Student: An arginine sits on a loop of this bacterial HIT domain-containing protein, beside a hydrophobic patch. How does a nanobody fit there?

The target is: MSDHTNCVFCGIVRGDIPAIRVHEDAATLAFMDIRPASPGHTLVIPKIHAPDLLAISEADLCAVTIVAQRIARAVHQALAPDGIRIMQTNGAAAGQTVFHYHVHIIPMQDGQRVGTHGHEHAQPEQIKALAARIAAALKS

The starting nanobody is: QLQLVESGGGLVQAGGSMRLSCAASYNSEFFEMGWHRQAPGKQRELVAKILAKYIDYADSVKGRFTISRDNTKNTVYLQMNSLKVEDTAVYYCAAKDPYRGPEYWGQGTQVTVSS

In silico complex, binder last:
């Protein structure tokens, strides 16, 4: 059910839009944010489009939540952040800008203020290096 | 911020060919890259755009112009063949973040096609 041809995350799932992937299974995809709030900022999405928490199926919600935990553990092991922020927003009033359910996993350092996205694009080579470390931690 | 620098413009006879280049200040593989043009007294119009495997052209240039990118050089090209006087314009390189981010523009390069 991918009739949302203008959805950027559906495009990533189909392979139409490039992304730096760290995990994929039958129901979910995890990939790096390219305007990260912090180094290692990772997104977890269902493959089947649902705009927000109110619309996602329970099965997909559970699958995404389990993967978000796995990614958070991998981020902890690989990057040793001082903390990890998990966030999900619903509706433009709450700051949602892509209407495909997604969970943010944001590594945090002491004293760092973090929004949903950074103001500048990060260097792809740095993002790819972080992704490789997270992916390696997922396998161990 | 991403910076774009065009090159390759100039004077060419109708029927001739020319290649424009757009160098990005860092790896631009995640951007939708494109060429736009603005003739005197006209609105800026899309000429060609490329994102991953998807390429789109304005009807007026299909079959004559080819957009391509070389991610190892962070460069996007516009090969222009069978040039017509009506192709005369300032050509601008653009990079659009498909993830809802900002759009970046070059300063433009003049292409003049003489009869």
């Amino acid at each position: 059910m991918s009739d949302h041809t203008n959805c950027v995350f559906c495009g990533i799932v189909r392979g139409d839009i490039p992304a730096i992937r760290v995990h994929e299974d039958a129901a979910t995809l995890a990939f790096m944010d390219i305007r990260p709030a912090s180094p290692g900022h990772t997104l977890v999405i269902p493959k089947i489009h649902a705009p927000d928490l109110l619309a996602i199926s329970e099965a997909d919600l559970c699958a995404v939540t389990i993967v978000a935990q796995r990614i958070a553990r991998a981020v902890h092991q690989a990057l040793a952040p001082d903390g990890i922020r998990i966030m999900q927003t619903n509706g433009a009033a709450a700051g949602q800008t892509v209407f495909h359910y997604h969970v943010h996993i944001i590594p945090m350092q002491d004293g760092q203020r973090v929004g949903t996205h950074g103001h500048e694009h990060a260097q792809p080579e740095q993002i790819k290096a972080l992704a490789a470390r997270i992916a390696a931690a997922l396998k161990s | 911020q991403l910076q774009l620098v065009e090159s390759g413009g100039g004077l060419v006879q109708a029927g001739g060919s020319m290649r424009l280049s757009c160098a990005a200040s860092y790896n631009s593989e995640f951007f939708e890259m494109g060429w736009h043009r603005q003739a005197p007294g006209k609105q800026r119009e899309l000429v060609a755009k490329i994102l991953a495997k998807y390429i789109d052209y304005a009807d007026s240039v299909k079959g004559r112009f080819t957009i391509s990118r070389d991610n190892t050089k962070n460069t996007v090209y516009l090969q222009m063949n069978s040039l017509k006087v009506e192709d005369t314009a300032v050509y601008y390189c653009a990079a659009k973040d498909p993830y809802r981010g900002p759009e970046y523009w070059g300063q433009g390069t003049q292409v003049t096609v003489s009869s």

Tutor: Every structure here, and every gain, loss or tie, is a computed estimate rather than a measurement. Numbering runs sequentially along each chain, and swaps are always in the binder.

Student: In CDR1, Asn27 touches the target's Pro124, and Phe30 lies against its Pro18, Ala19, Ile20, Ile34 and Pro124. What do N27S and F30H do?

Tutor: Together they are predicted to diminish binding. No reliable pose emerges, so the cause is unclear.

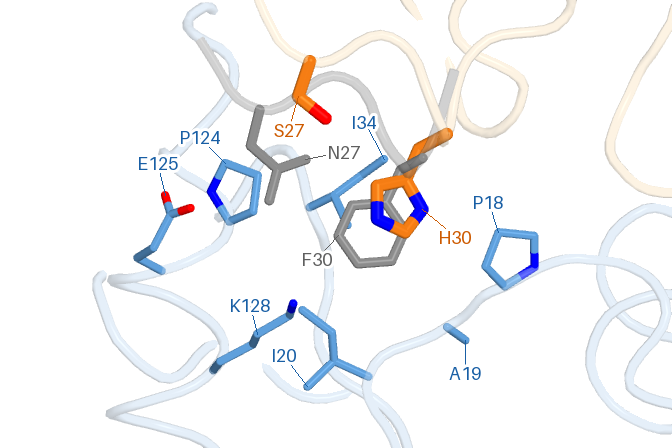
N27S and F30H near target Pro18, Ile20, Ile34 and Pro124, with old side chains gray, new ones orange and target residues blue. The close-ups each come from a single predicted structure, whose polar contacts are dashed; some don't hold up in repeat predictions, and the text doesn't count them.

Student: And P102E in CDR3, where proline rests on the target's Arg35 and His121?

Tutor: Predicted binding is greatly improved, making this the best design so far. Glu102 and the binder's Asp97 both gain salt bridges to Arg35, so charge pairing probably helps.

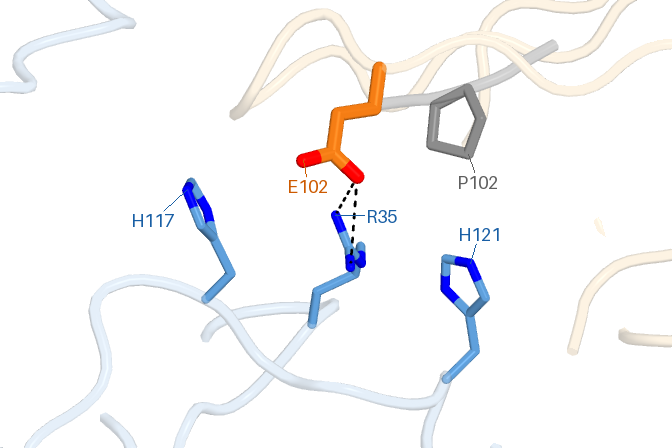
P102E beside target Arg35, His117 and His121.

Student: Asp97 now pairs with that arginine, and Tyr104 touches target His121. What about D97F with Y104D?

Tutor: Predicted binding is essentially unchanged, so the pair is dropped. Phe97 contacts target Ile34 and Arg35, while Asp104 bridges to Arg35, perhaps just replacing the lost salt bridge.

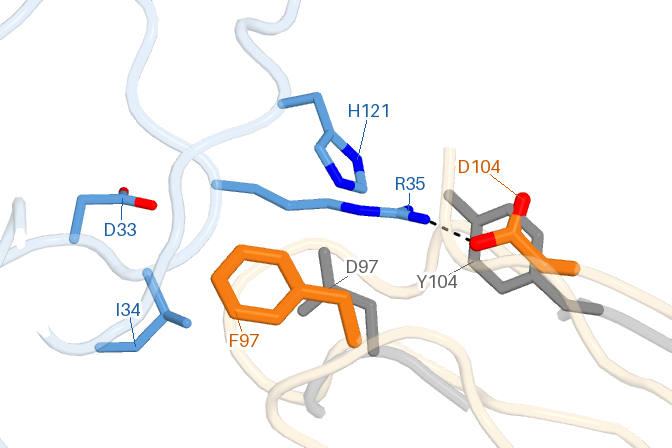
D97F and Y104D near target Ile34, Arg35 and His121.

Student: CDR3's Arg100 forms a salt bridge with target Asp33 and a hydrogen bond to Arg35's backbone. How does R100V fare?

Tutor: The predicted effect is strongly negative. Valine only grazes target Arg35 and Thr97, and losing both polar links is the likely cost.

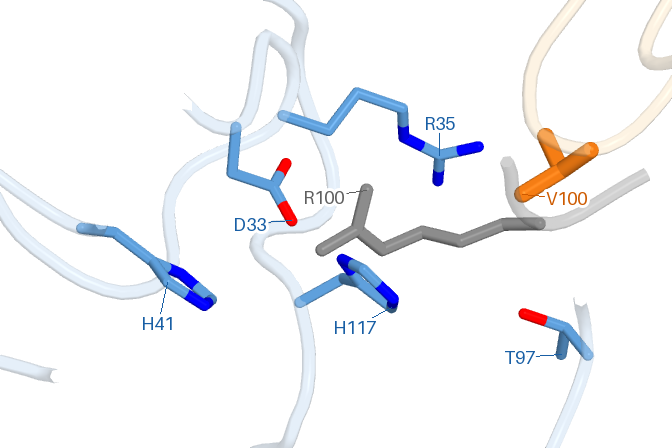
R100V near target Asp33, Arg35 and Thr97.

Student: What about Y104D alone, replacing the tyrosine against target His121?

Tutor: It is predicted to boost binding and is kept. Asp104 pairs with target Arg35, though binder Asp97 loses its own bridge. This suggests D97F cancels the benefit in the paired variant.

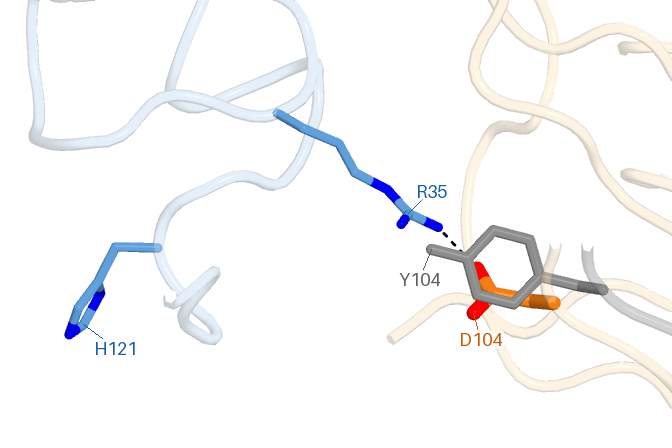
Y104D beside target Arg35 and His121.

Student: Phe30 still covers the target patch around Ile20 and Pro124. What does F30Y do?

Tutor: Predicted binding is improved, and the swap carries forward. Tyrosine retains the ring's contacts and also reaches target Lys128, which may explain the gain.

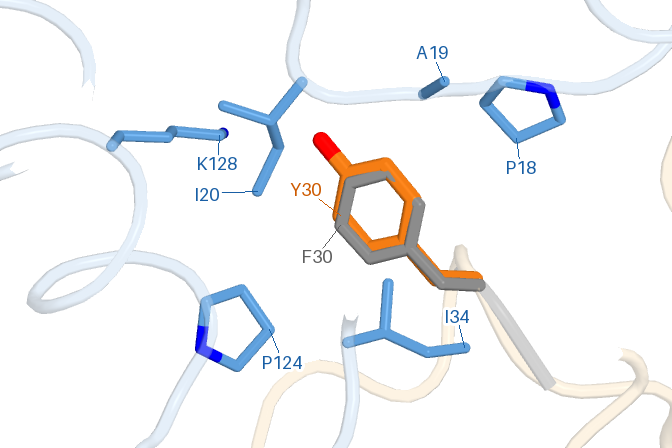
F30Y among target Pro18, Ile20, Ile34, Pro124 and Lys128.

Student: CDR2's Tyr54 hydrogen-bonds to target Arg14 and Asp16, while binder Arg100 pairs with target Asp33. Suppose we combine Y54M and R100D?

Tutor: That is predicted to diminish binding sharply. Met54 touches target Ile17 and Asp100 touches target Thr97, but those polar links vanish. An acid plausibly suits Asp33's neighborhood poorly, though this variant cannot separate the swaps.

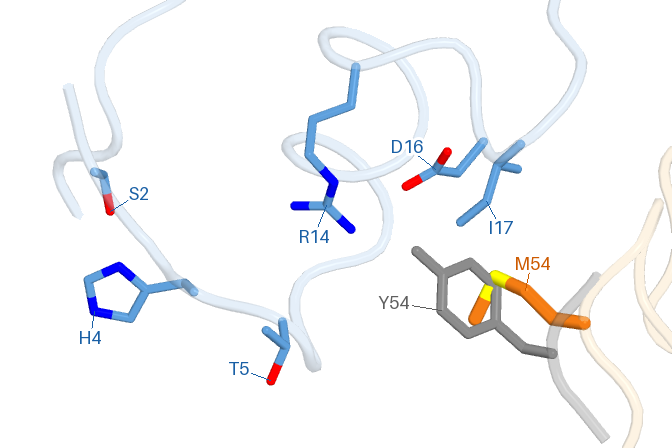
Y54M near target Arg14, Asp16 and Ile17.

Student: And Y26H, where the CDR1 tyrosine leans on target Gln123 and Pro124?

Tutor: Predicted binding is reduced. Histidine keeps only Gln123, so the smaller ring probably covers too little surface.

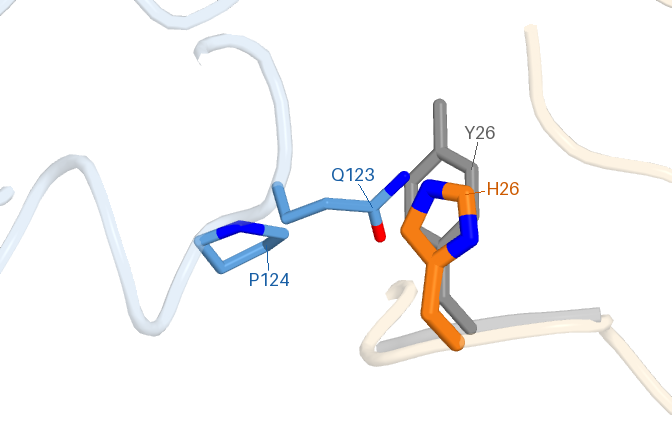
Y26H beside target Gln123 and Pro124.

Student: The binder's Phe31, also in CDR1, lies against target Arg35. What happens with F31E?

Tutor: The predicted effect is negative, despite a new salt bridge to Arg35. Binder Tyr26 and Glu29 lose their packing, so the ring may help position CDR1. With several acids already nearby, another may add little.

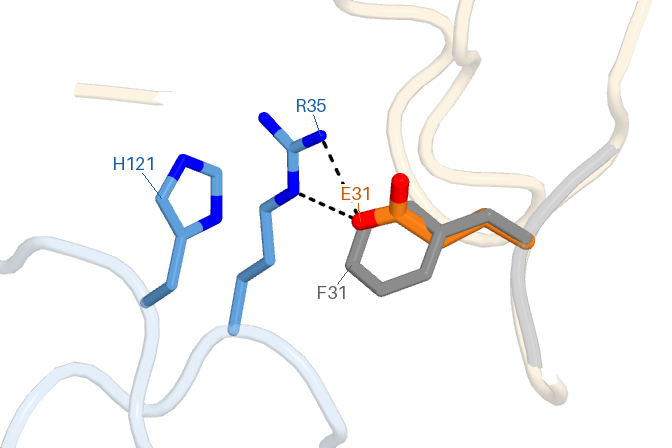
F31E near target Arg35 and His121.

Student: CDR3's Tyr99 nestles among the target's Phe9, Ile12, Phe31, Asp33, Ile34 and Leu43, with a backbone hydrogen bond to Thr97. What about Y99I?

Tutor: Predicted binding is greatly reduced. Of those contacts, only Phe9 remains. Isoleucine is hydrophobic too, but apparently cannot fill the pocket as the ring does.

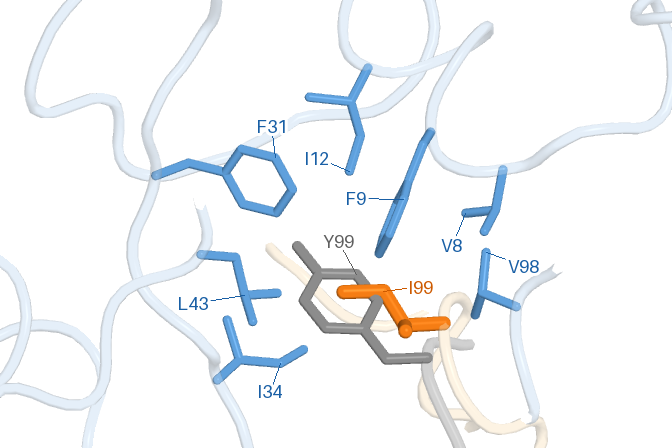
Y99I among target Phe9, Ile12, Phe31, Ile34 and Leu43.

Student: Asp56 in CDR2 has no consistent contact with the target. Does D56N matter?

Tutor: The predicted effect is about neutral, and aspartate stays. Asparagine finds no lasting partner either, as expected outside the interface.

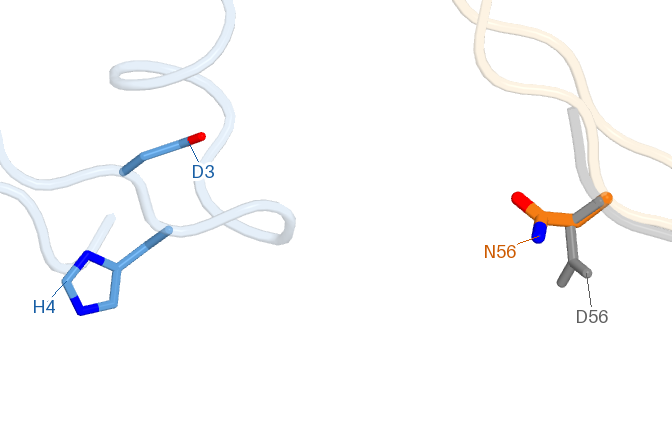
D56N with target Asp3 and His4.

Student: CDR2's Ala52 just brushes target Asp16, Ile17 and Pro18, and binder Asp104 pairs with target Arg35. How about A52G with D104L?

Tutor: The predicted effect is positive, and both join the best design so far. Gly52 still makes little contact and Leu104 has no steady partner, but binder Lys53 gains a backbone-to-backbone hydrogen bond with target Asp16. Glycine may let the loop settle, although neither swap can be credited alone. The Asp104 bridge appears dispensable.

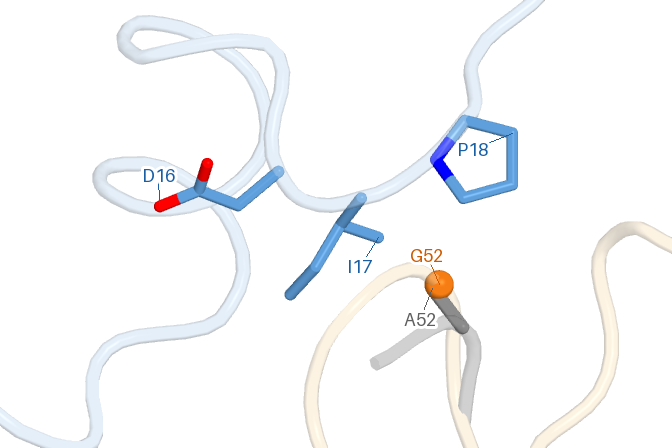
A52G beside target Asp16, Ile17 and Pro18.

Student: Next door, Leu51 rests on target Ile17. What does L51K do?

Tutor: It is predicted to diminish binding greatly. Lysine still touches Ile17, but several binder contacts with target Arg35 disappear as others form with its His121. A charge on this hydrophobic spot may shift the whole fit.

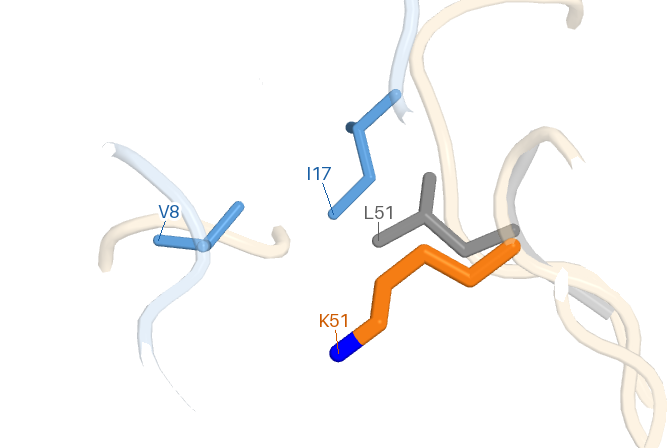
L51K near target Val8 and Ile17.

Student: And G52L, where glycine skims the target loop from Asp16 to Pro18?

Tutor: Predicted binding is sharply reduced, with no trustworthy pose to inspect. Since alanine and glycine both fit, crowding is a reasonable guess.

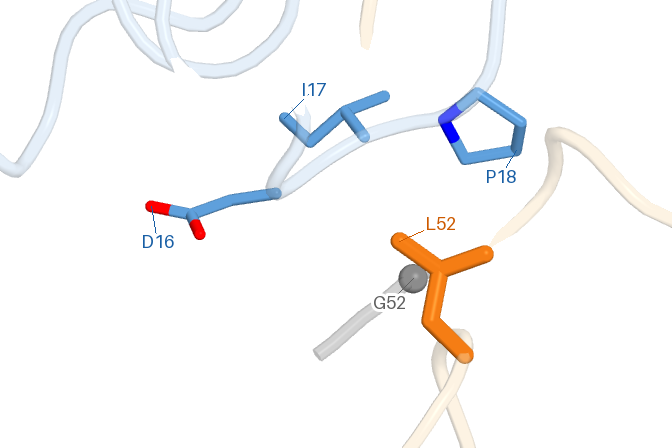
G52L beside target Asp16, Ile17 and Pro18.

Student: Back to Tyr99, in the pocket lined by target Phe9 and Leu43. What about Y99V?

Tutor: The predicted effect is negative. Valine touches target Phe9 and Val98 and keeps the backbone bond to Thr97, but probably leaves the pocket underfilled. That bond may be why it suffers less than isoleucine.

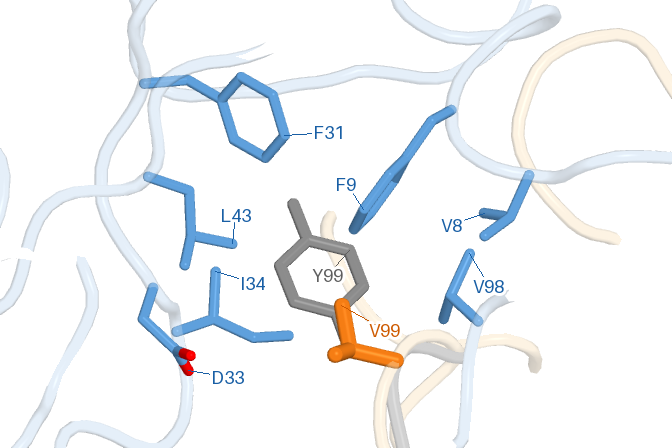
Y99V among target Phe9, Phe31, Ile34, Leu43 and Val98.

Student: What if the leucine on target Ile17 becomes tryptophan, L51W?

Tutor: Predicted binding is reduced. Tryptophan keeps Ile17 and adds target Val8, so the contacts alone do not explain the loss.

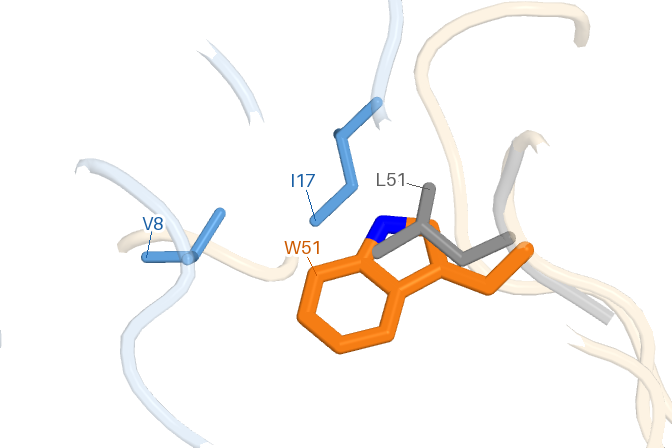
L51W near target Val8 and Ile17.

Student: And Y54M by itself, replacing the tyrosine bonded to target Arg14 and Asp16?

Tutor: Predicted binding is roughly unchanged, so tyrosine stays. Methionine lies against target Asp16 and Ile17 without the hydrogen bonds, suggesting packing suffices. That points to R100D as the likelier cause of the earlier pair's loss.

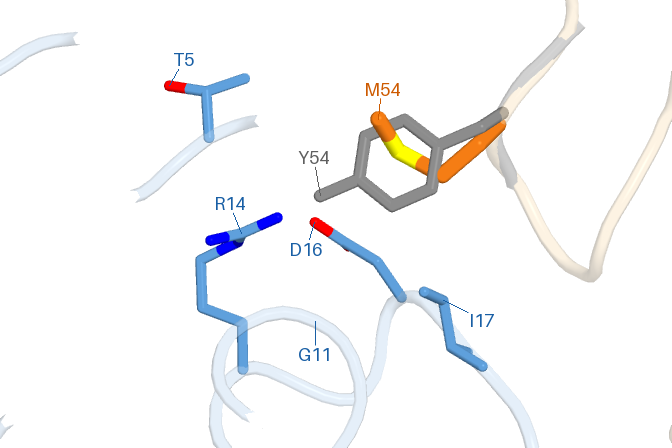
Y54M beside target Arg14, Asp16 and Ile17.

Student: Tyr26 covers target Gln123 and Pro124, and binder Tyr99 fills its pocket. What do Y26R and Y99E do together?

Tutor: They are predicted to diminish binding severely. Arg26 keeps only Gln123. Glu99 retains target Phe9 and the Thr97 bond but sits near the target's Asp33. Lost packing and charge repulsion probably contribute, though each swap's share is unknown.

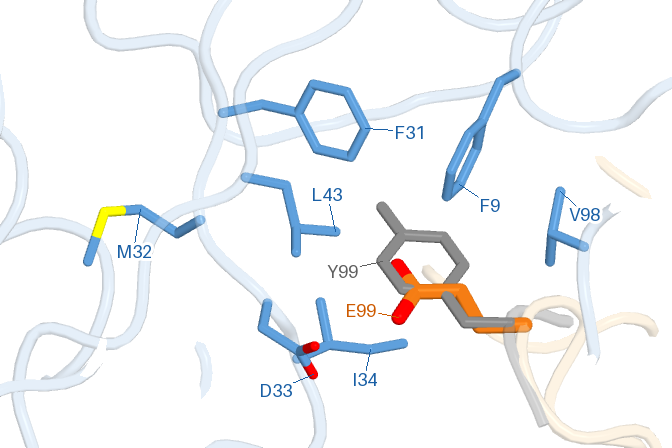
Y99E among target Phe9, Phe31, Asp33 and Ile34.

Student: Which variant is best overall?

Tutor: The one carrying F30Y, A52G, P102E and Y104L relative to the start. Its predicted binding is greatly improved, and its interface is modelled with confidence.

Its sequence is: QLQLVESGGGLVQAGGSMRLSCAASYNSEYFEMGWHRQAPGKQRELVAKILGKYIDYADSVKGRFTISRDNTKNTVYLQMNSLKVEDTAVYYCAAKDPYRGEELWGQGTQVTVSS

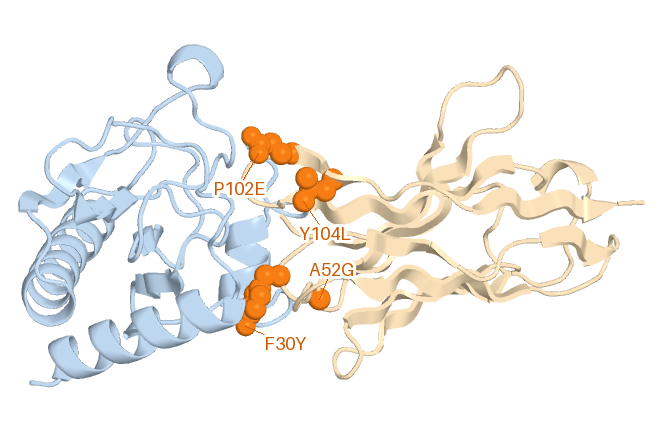
The final complex, with the target pale blue, the binder pale orange and side chains that differ from the start as orange spheres.

Student: So what does this target want from a binder?

Tutor: The predictions favor aromatic rings on the binder: Tyr99 in the hydrophobic pocket, Tyr30 across the Ile20 patch, Tyr26 on Gln123 and Pro124, and Phe31 against Arg35. They favor Arg100 opposite target Asp33, and glutamate at 102, although its bridge to Arg35 is not among the final contacts. CDR2 does best with leucine at 51 and a tiny residue at 52, while 54 and 56 tolerate the swaps tried.

They disfavor shrinking the residue at 99, removing the arginine at 100, putting lysine or tryptophan at 51, adding bulk at 52, and trading the ring at 31 for one more salt bridge.